The surface this antibody Fv covers on aspartate 1-decarboxylase is mostly a strand near the target's C-terminus, together with the neighboring loops and part of a helix. It mixes exposed hydrophobic side chains with charged ones and with backbone groups available for hydrogen bonding.

Target sequence: MTFEMLYSKIHRATVSDANLNYVGSITIDEDLMKAANLRVGQKVDIVNINNGERFQTYIIKGKAGSKDMCLNGAAARKVEIGDKIIVIAYATFSEAELENYKPTVVLVDDKNNIELITHELEGGKYV

Starting Fv: VH: QVQLVQSGAEVKKPGASVKVSCKAFGYTFTDYYIHWVRQAPGQGLEWVGWIYPKQDITNYAQKFQGRVTMTRDTSISTAYMELSRLRSDDTAVYYCARFSLRERALGIWGQGTMVTVSS VL: DIQMTQSPSSVSASVGDRVTIACRASESIKDDLNWYQQRPGKAPQLLIYAASNLQSGVPSRFSGSGSGTDFTLTINSLQPEDFATYYCQQAKRTPYTFGGGTKLEIK

A model of the two together, with the target as the first chain:
Amino acid sequence: MTFEMLYSKIHRATVSDANLNYVGSITIDEDLMKAANLRVGQKVDIVNINNGERFQTYIIKGKAGSKDMCLNGAAARKVEIGDKIIVIAYATFSEAELENYKPTVVLVDDKNNIELITHELEGGKYV
Amino acid sequence: QVQLVQSGAEVKKPGASVKVSCKAFGYTFTDYYIHWVRQAPGQGLEWVGWIYPKQDITNYAQKFQGRVTMTRDTSISTAYMELSRLRSDDTAVYYCARFSLRERALGIWGQGTMVTVSS
Amino acid sequence: DIQMTQSPSSVSASVGDRVTIACRASESIKDDLNWYQQRPGKAPQLLIYAASNLQSGVPSRFSGSGSGTDFTLTINSLQPEDFATYYCQQAKRTPYTFGGGTKLEIK
């Protein structure tokens, strides 16, 4: 039996730019990608806290240290610069893999600096 | 026994750099953040930054950005803090401390390293 | 940055007294407030985390209360070893700022 589980997320990141004329994607600072164990081309769900939009896109690499969180193409219509978003990756796990299940949660500040990284899921503790 | 042991006192001239070490004992070094906190003589505590040894990720207070570098060597369970372009007002005791996510607090402290910057 | 204001800056008290130290945050930090004790010439030691939880090995005469912006450390029945400086620290978001300290002196 397999389960789709939270693999990682970047919580309450701030949208740094939105480019309608680019190919649909999300550009993420390479340092944030590494902290969240995310890869170029990886499918992610985006939740916009400010407007309630939920959509999917894929990751392209932003320059390390840039703090980039940029929505491109059609995704740019679902955000405004300064909006708070959650970037969520799910993965499929077997029952055996779940014995050692440790997701990655990256909390960031208002400038997309890494505030905290945790591997524990605790309700209401990290906002 | 869980403890953090720091390198010895340093005397430096203005413009020099200092690197303080913090060796961890009695726990899994990569499972906990190491924070650095300093205290000028007769003054309060000032947060400098943290390092997360598992992923070699750092966060520095803005005041120190560009002058502080925090590193670690996981093979010897040791964290380092380097402060460059020293000034007389960098004279302080520098502490390392272990941060626990469970408590969100600094539960284990090193003994401190006195850094004196004098012309 | 979150500013932490401690009051008073110093307190004179006698063994057996009850002392209350206040800490105020410039914005809500919920319960992410820690208290540390520092004896002269020594490293700080954690007393209380998450506003009200006693660290292991800390005597029950210490207690913490508060949430949001206003927090209190209370020491019941002071002992000789309690004459030290006390610091609050917020752990809500970086930089994890400390209060200015409260020096507790023997009267």

The structures and binding effects here are all model predictions, so experiments might show something different. Numbering runs sequentially along each chain and follows no antibody scheme. Each step is compared with the parent, meaning the best design so far.

Step 1 puts glutamate in place of heavy-chain Gln55, leucine in place of heavy-chain Asn59 and arginine in place of light-chain Tyr96. The old residues hydrogen-bond to the target's Ala35 backbone, Ile114 backbone and Glu115, respectively. The predicted verdict is greatly reduced binding. No reliable binding arrangement emerges. Disturbing several hydrogen bonds at once is a plausible cause, but no one swap can be blamed.

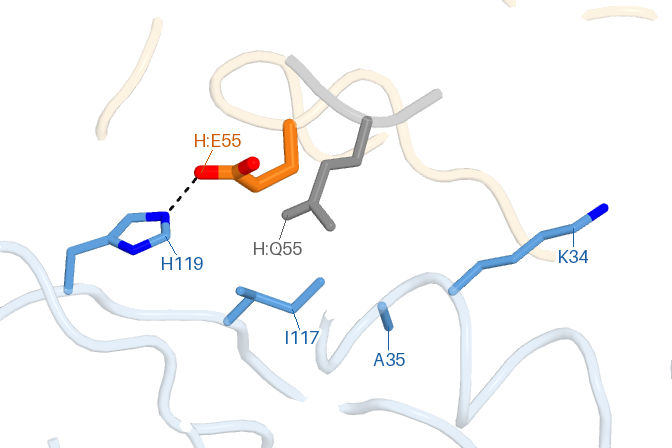
Glutamate (orange) in place of heavy-chain Gln55 (gray), with target Lys34, Ala35, Ile117 and His119 in blue. Throughout, dashed lines are the polar contacts of just the one model drawn; the description keeps to bonds found in a majority of the models.

Step 2 tries aspartate in place of heavy-chain Trp50, histidine in place of heavy-chain Leu101 and lysine in place of light-chain Tyr96. The tryptophan rests against target Ile114 and Glu115, the leucine against target Leu116 and Thr118, and the tyrosine bonds to target Glu115. Once these swaps are made, the binder is expected to grip far more loosely than the parent. Its placement becomes uncertain, perhaps because so much nonpolar surface has turned polar or charged.

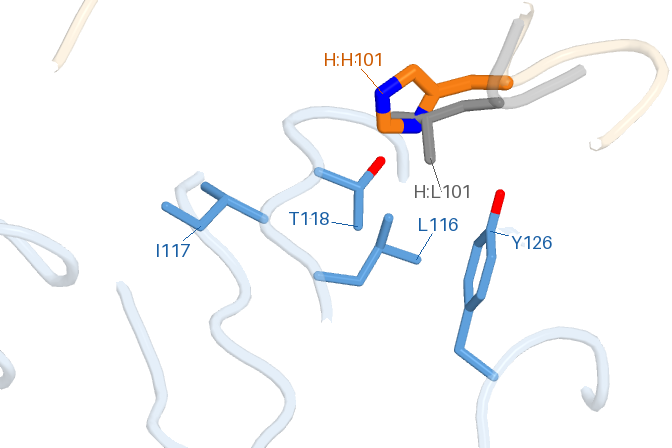
Histidine in place of heavy-chain Leu101, overlaid on the parent's pose near target Leu116 and Thr118.

Step 3 is arginine in place of heavy-chain Asn59, which hydrogen-bonds to the backbone of target Ile114. Predicted binding stays about level, and the parent is retained. Arginine keeps that bond and adds salt bridges to target Asp109 and Glu115. These may only just repay the cost of stripping water from the charges and fixing a flexible side chain.

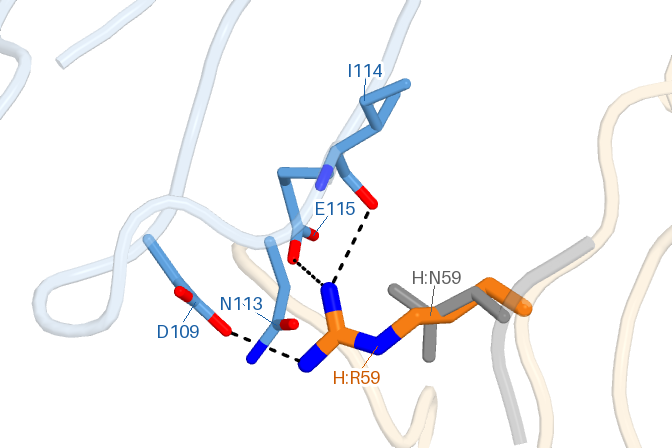
Arginine in place of heavy-chain Asn59, with target Asp109, Ile114 and Glu115.

Step 4 puts aspartate in place of heavy-chain Leu101, the CDR-H3 residue lying against target Leu116 and Thr118. The swap leaves a stronger predicted binder, which becomes the parent. Aspartate still touches target Thr118 and now hydrogen-bonds to it and to the backbone of target His119, although heavy-chain Ile57 loses contact with target Ile117. This spot seems to reward a short hydrogen-bond acceptor over plain hydrophobic contact.

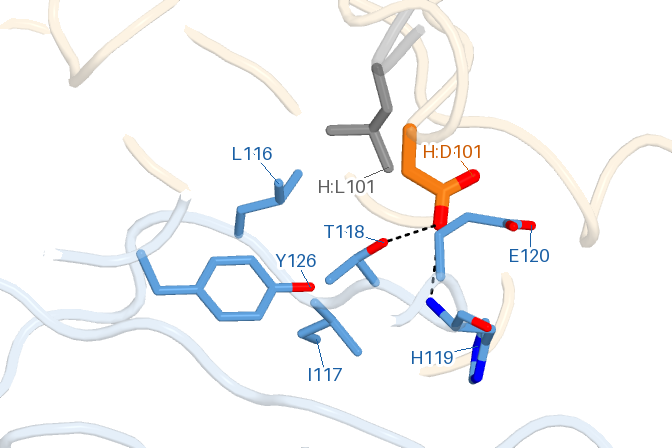
Aspartate in place of heavy-chain Leu101, with target Leu116, Thr118 and His119.

Step 5 tries serine in place of heavy-chain Asp101, the partner of target Thr118 and His119. The computed verdict is reduced binding, so aspartate stays. Serine preserves the interactions with target Thr118 but misses the His119 backbone, which suggests that the backbone bond matters.

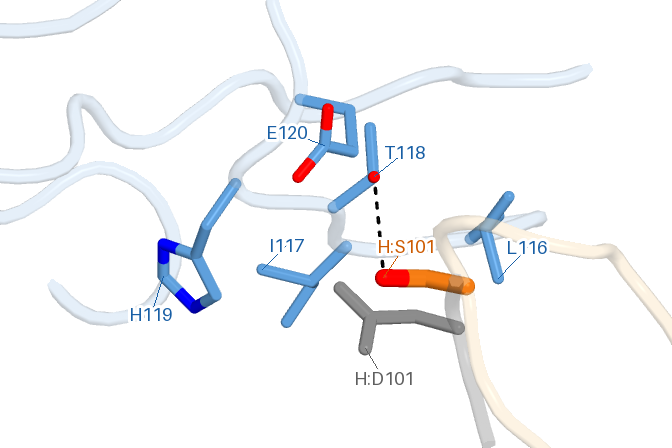
Serine in place of heavy-chain Asp101, with target Thr118 and His119.

Step 6 is tyrosine in place of heavy-chain Arg104, whose positive charge sits near that of target Lys125. With this swap made, the modelled grip is much looser than the parent's. Removing a repulsion might have been expected to help, yet the variant has no dependable bound structure, and the contacts do not explain why.

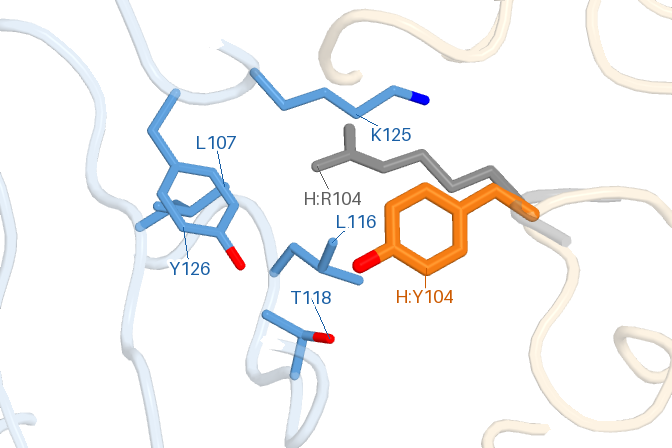
Tyrosine in place of heavy-chain Arg104, overlaid on the parent's pose near target Leu116, Lys125 and Tyr126.

Step 7 combines phenylalanine in place of heavy-chain Ile57 with arginine in place of heavy-chain Asn59. The isoleucine touches target Ala35 and Ile114, and the asparagine bonds to the latter's backbone. Predicted binding rises, and both swaps pass into the parent. The ring spans helix and strand, touching target Asp31, Ala35, Ile114 and Ile117, while arginine repeats its contacts from step 3. Since arginine alone was neutral in an earlier parent, the broader packing is the likelier source of the gain, though the two may cooperate.

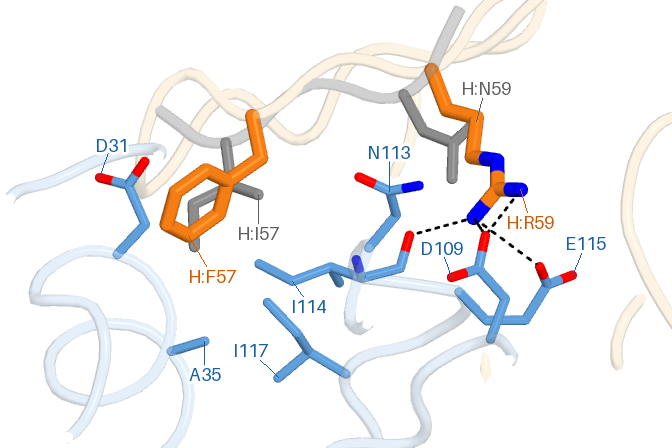
Phenylalanine in place of heavy-chain Ile57 and arginine in place of heavy-chain Asn59, with target Asp31, Ala35, Asp109, Ile114, Glu115 and Ile117.

Step 8 brings leucine in place of heavy-chain Phe99, alanine in place of heavy-chain Asp101 and asparagine in place of light-chain Arg93. The phenylalanine leans on target Leu116, the aspartate bonds to target Thr118 and His119, and the arginine grazes target Glu115. These swaps leave a far weaker predicted binder, with no trustworthy placement. Alanine cannot make aspartate's side-chain hydrogen bonds, which may contribute, but the effects cannot be separated.

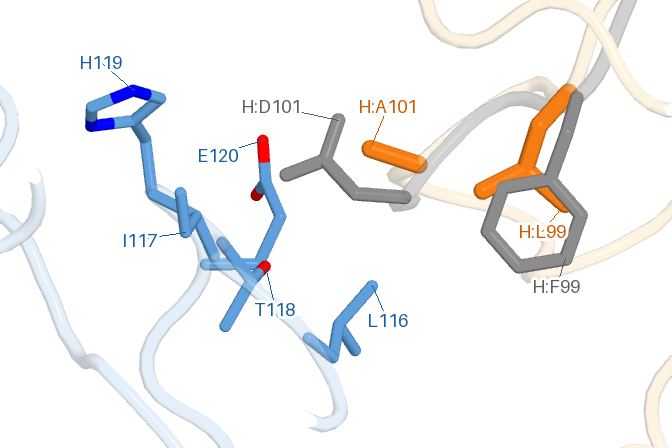
Alanine in place of heavy-chain Asp101 and leucine in place of heavy-chain Phe99, overlaid on the parent's pose near target Leu116, Thr118 and His119.

Step 9 uses serine in place of heavy-chain Tyr33, histidine in place of heavy-chain Phe99 and valine in place of light-chain Lys92. Both old rings contact target Leu116, the tyrosine also bonds to the target's Ile117 backbone, and the lysine brushes target Glu115 and Val127. The verdict is sharply reduced predicted binding. Histidine still meets target Leu116, but serine and valine find no lasting contact, and heavy-chain Asp101 lets go of target Thr118 and His119. New interactions, including heavy-chain Asp31 with target Lys102 and heavy-chain Tyr52 with target His119, apparently fail to compensate.

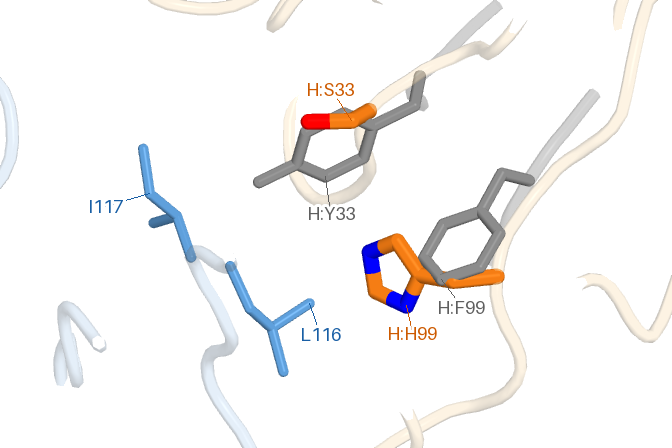
Serine in place of heavy-chain Tyr33 and histidine in place of heavy-chain Phe99, with target Leu116 and Ile117.

Step 10 is threonine in place of heavy-chain Arg59, which pairs with target Asp109 and Glu115 and bonds to the Ile114 backbone. After this swap, the binder is predicted to hold on far more loosely than the parent. Threonine only skims target Ile114, and heavy-chain Phe57 loses target Asp31, though heavy-chain Tyr52 gains a bond to target His119. Asparagine did as well as arginine without salt bridges, so the missing backbone bond is the better explanation.

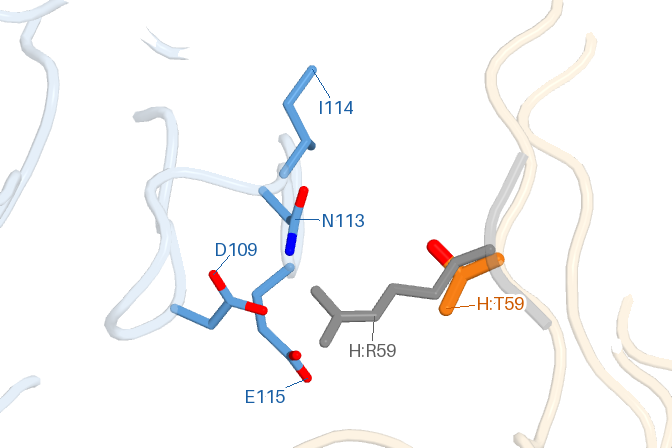
Threonine in place of heavy-chain Arg59, with target Asp109, Ile114 and Glu115.

Step 11 puts lysine in place of heavy-chain Arg102, which lies against target Glu120 and near the like charge of target Lys102. Computed binding stays roughly level, and the swap is not kept. Lysine holds the contact with target Glu120 without the close approach of positive charges, so that repulsion probably costs little.

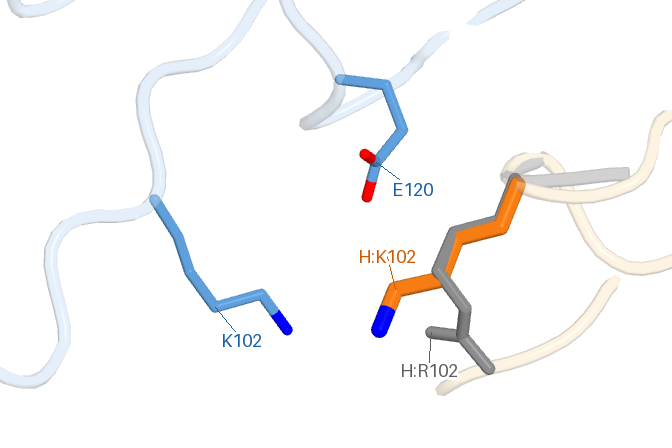
Lysine in place of heavy-chain Arg102, with target Lys102 and Glu120.

Step 12 pairs asparagine in place of heavy-chain Arg59 with tyrosine in place of light-chain Asp32. Both old residues form salt bridges, the arginine to target Asp109 and Glu115 and the aspartate to target Lys125. The swaps leave a binder predicted to be about as good, so the parent stands. Asparagine keeps the bond to the target's Ile114 backbone, while tyrosine lies along target Lys125 and bonds to its backbone. Heavy-chain Trp50 and Arg104 also pick up contact with target Glu115 and Leu116, respectively. Together these may offset the lost charge pairs.

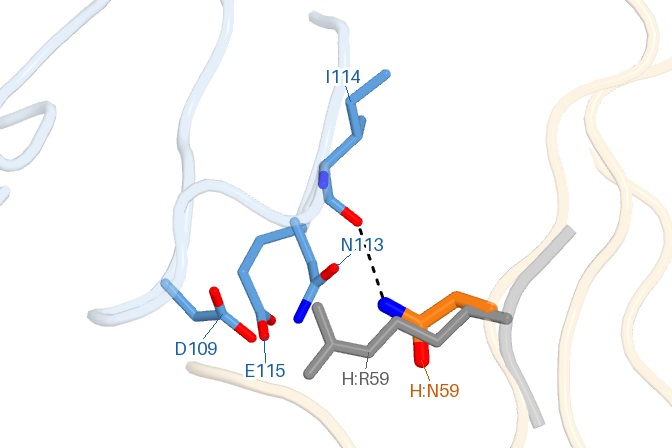
Asparagine in place of heavy-chain Arg59, with target Asp109, Ile114 and Glu115.

Step 13 again has asparagine in place of heavy-chain Arg59, now with glutamate in place of heavy-chain Asp101. The arginine engages target Asp109, Ile114 and Glu115, and the aspartate bonds to target Thr118 and His119, close to the negative Glu120. The modelled verdict is greatly reduced binding. The salt bridges go, but both new residues keep the hydrogen bonds, so the contacts hardly explain so large a drop. Asparagine was tolerated before, which casts suspicion on glutamate's extra length without proving it.

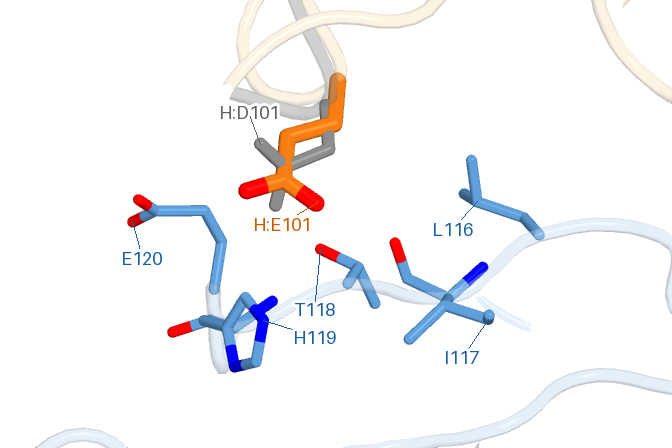
Glutamate in place of heavy-chain Asp101, with target Thr118, His119 and Glu120.

Step 14 tries serine in place of heavy-chain Arg102 and histidine in place of light-chain Arg93. The former arginine rests on target Glu120, and the latter just reaches target Glu115. Once both swaps are made, the expected grip is much looser than the parent's. No convincing complex results. Long, positive side chains may suit these acidic neighbors, but neither swap is tested alone.

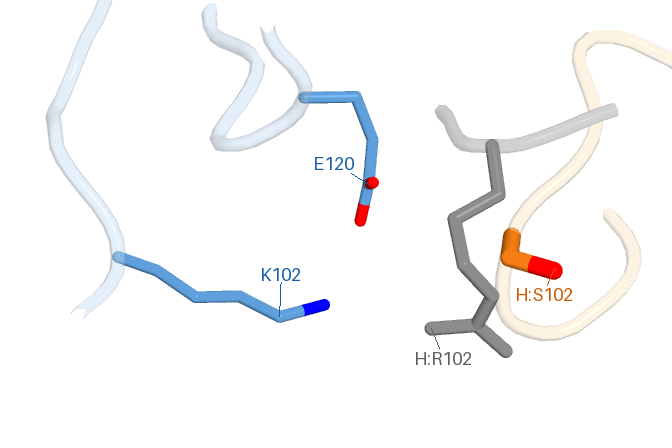
Serine in place of heavy-chain Arg102, overlaid on the parent's pose near target Lys102 and Glu120.

Step 15 puts leucine in place of heavy-chain Phe57, leucine in place of light-chain Asp31 and lysine in place of light-chain Arg93. The ring spans the target's helix and strand, the aspartate pairs with target Lys125, and the arginine grazes target Glu115. Predicted binding drops. Heavy-chain Leu57 only brushes target Ile114 and Ile117, light-chain Leu31 meets target Tyr126, and the lysine remains marginal. Although light-chain Tyr96 regains a bond to target Glu115, the light chain's salt bridges to target Lys125 disappear, as do bonds to the target's Lys34 and Gly124 backbones. Thinner packing and lost polar contacts could both contribute.

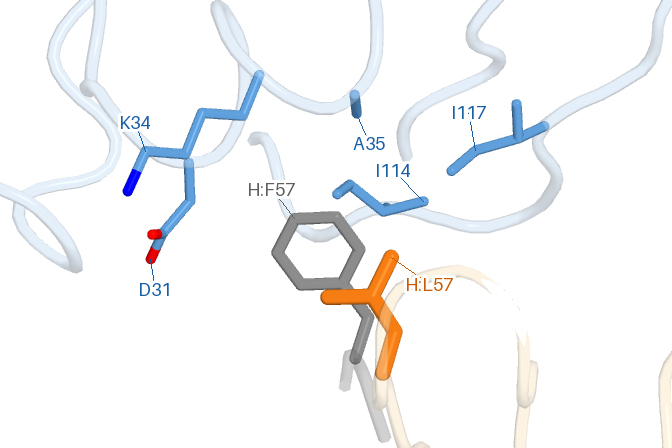
Leucine in place of heavy-chain Phe57, with target Asp31, Ala35, Ile114 and Ile117.

Step 16 brings phenylalanine in place of heavy-chain Tyr33, lysine in place of heavy-chain Arg102 and tyrosine in place of light-chain Asp32. The old tyrosine touches target Leu116 and bonds to the Ile117 backbone, the arginine rests on target Glu120, and the aspartate pairs with target Lys125. These swaps leave a stronger predicted binder, and all are kept. Phenylalanine gives up the hydrogen bond but contacts both target Leu116 and Ile117. Lysine stays on target Glu120, the new tyrosine lightly touches target Lys125 and Tyr126, and light-chain Lys30 loses its bond to the target's Gly124 backbone. Better hydrophobic packing and less repulsion from target Lys102 are plausible reasons, but the credit belongs to the combination.

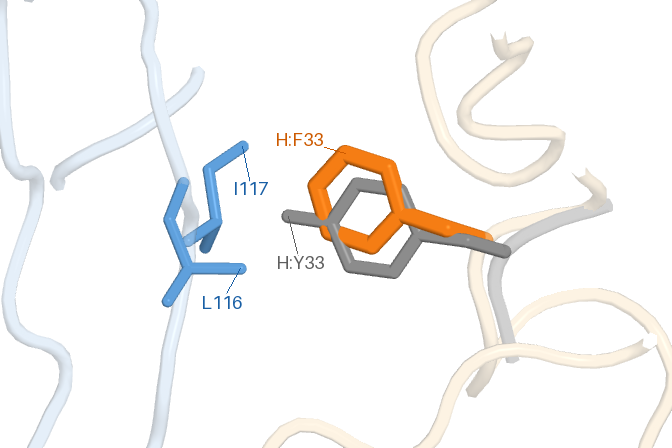
Phenylalanine in place of heavy-chain Tyr33, with target Leu116 and Ile117.

The step 16 design is the best overall and is predicted to bind far better than the start, with a confidently modelled interface. It carries heavy-chain Phe33, Phe57, Arg59, Asp101 and Lys102, plus light-chain Tyr32.

Final Fv: VH: QVQLVQSGAEVKKPGASVKVSCKAFGYTFTDYFIHWVRQAPGQGLEWVGWIYPKQDFTRYAQKFQGRVTMTRDTSISTAYMELSRLRSDDTAVYYCARFSDKERALGIWGQGTMVTVSS VL: DIQMTQSPSSVSASVGDRVTIACRASESIKDYLNWYQQRPGKAPQLLIYAASNLQSGVPSRFSGSGSGTDFTLTINSLQPEDFATYYCQQAKRTPYTFGGGTKLEIK

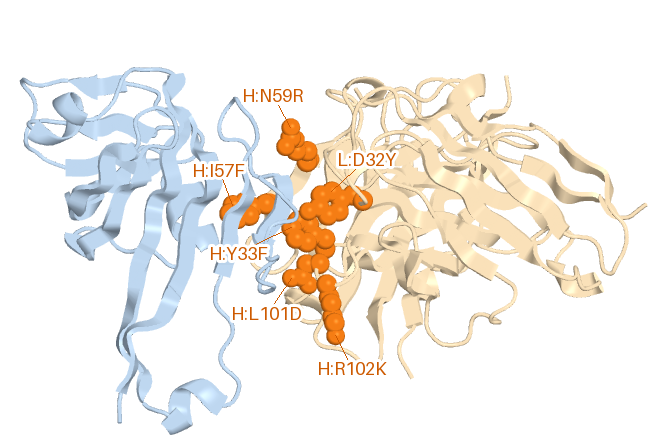
The whole final complex, with the target pale blue, the binder pale orange and the side chains that differ from the start as orange spheres.

For this target, the predictions favor aromatic cover over its Ile114, Leu116 and Ile117, supplied by heavy-chain Phe33, Trp50, Tyr52, Phe57 and Phe99, with Phe57 also reaching the helix. Around that patch they favor well-placed hydrogen bonds. Aspartate does best at heavy-chain 101, facing target Thr118 and His119, and either arginine or asparagine at heavy-chain 59 reaches the target's Ile114 backbone. At the rim, heavy-chain Gln55 bonds to the target's Lys34 backbone, light-chain Thr94 holds target Glu115, and light-chain Asp31 pairs with target Lys125. Lysine or arginine suits heavy-chain 102.

The predictions argue against threonine at heavy-chain 59, serine at heavy-chain 101 and tyrosine at heavy-chain 104. Less certainly, because these swaps come in combinations, they also disfavor glutamate or alanine at heavy-chain 101 and trading the interface's aromatic rings for smaller or charged side chains.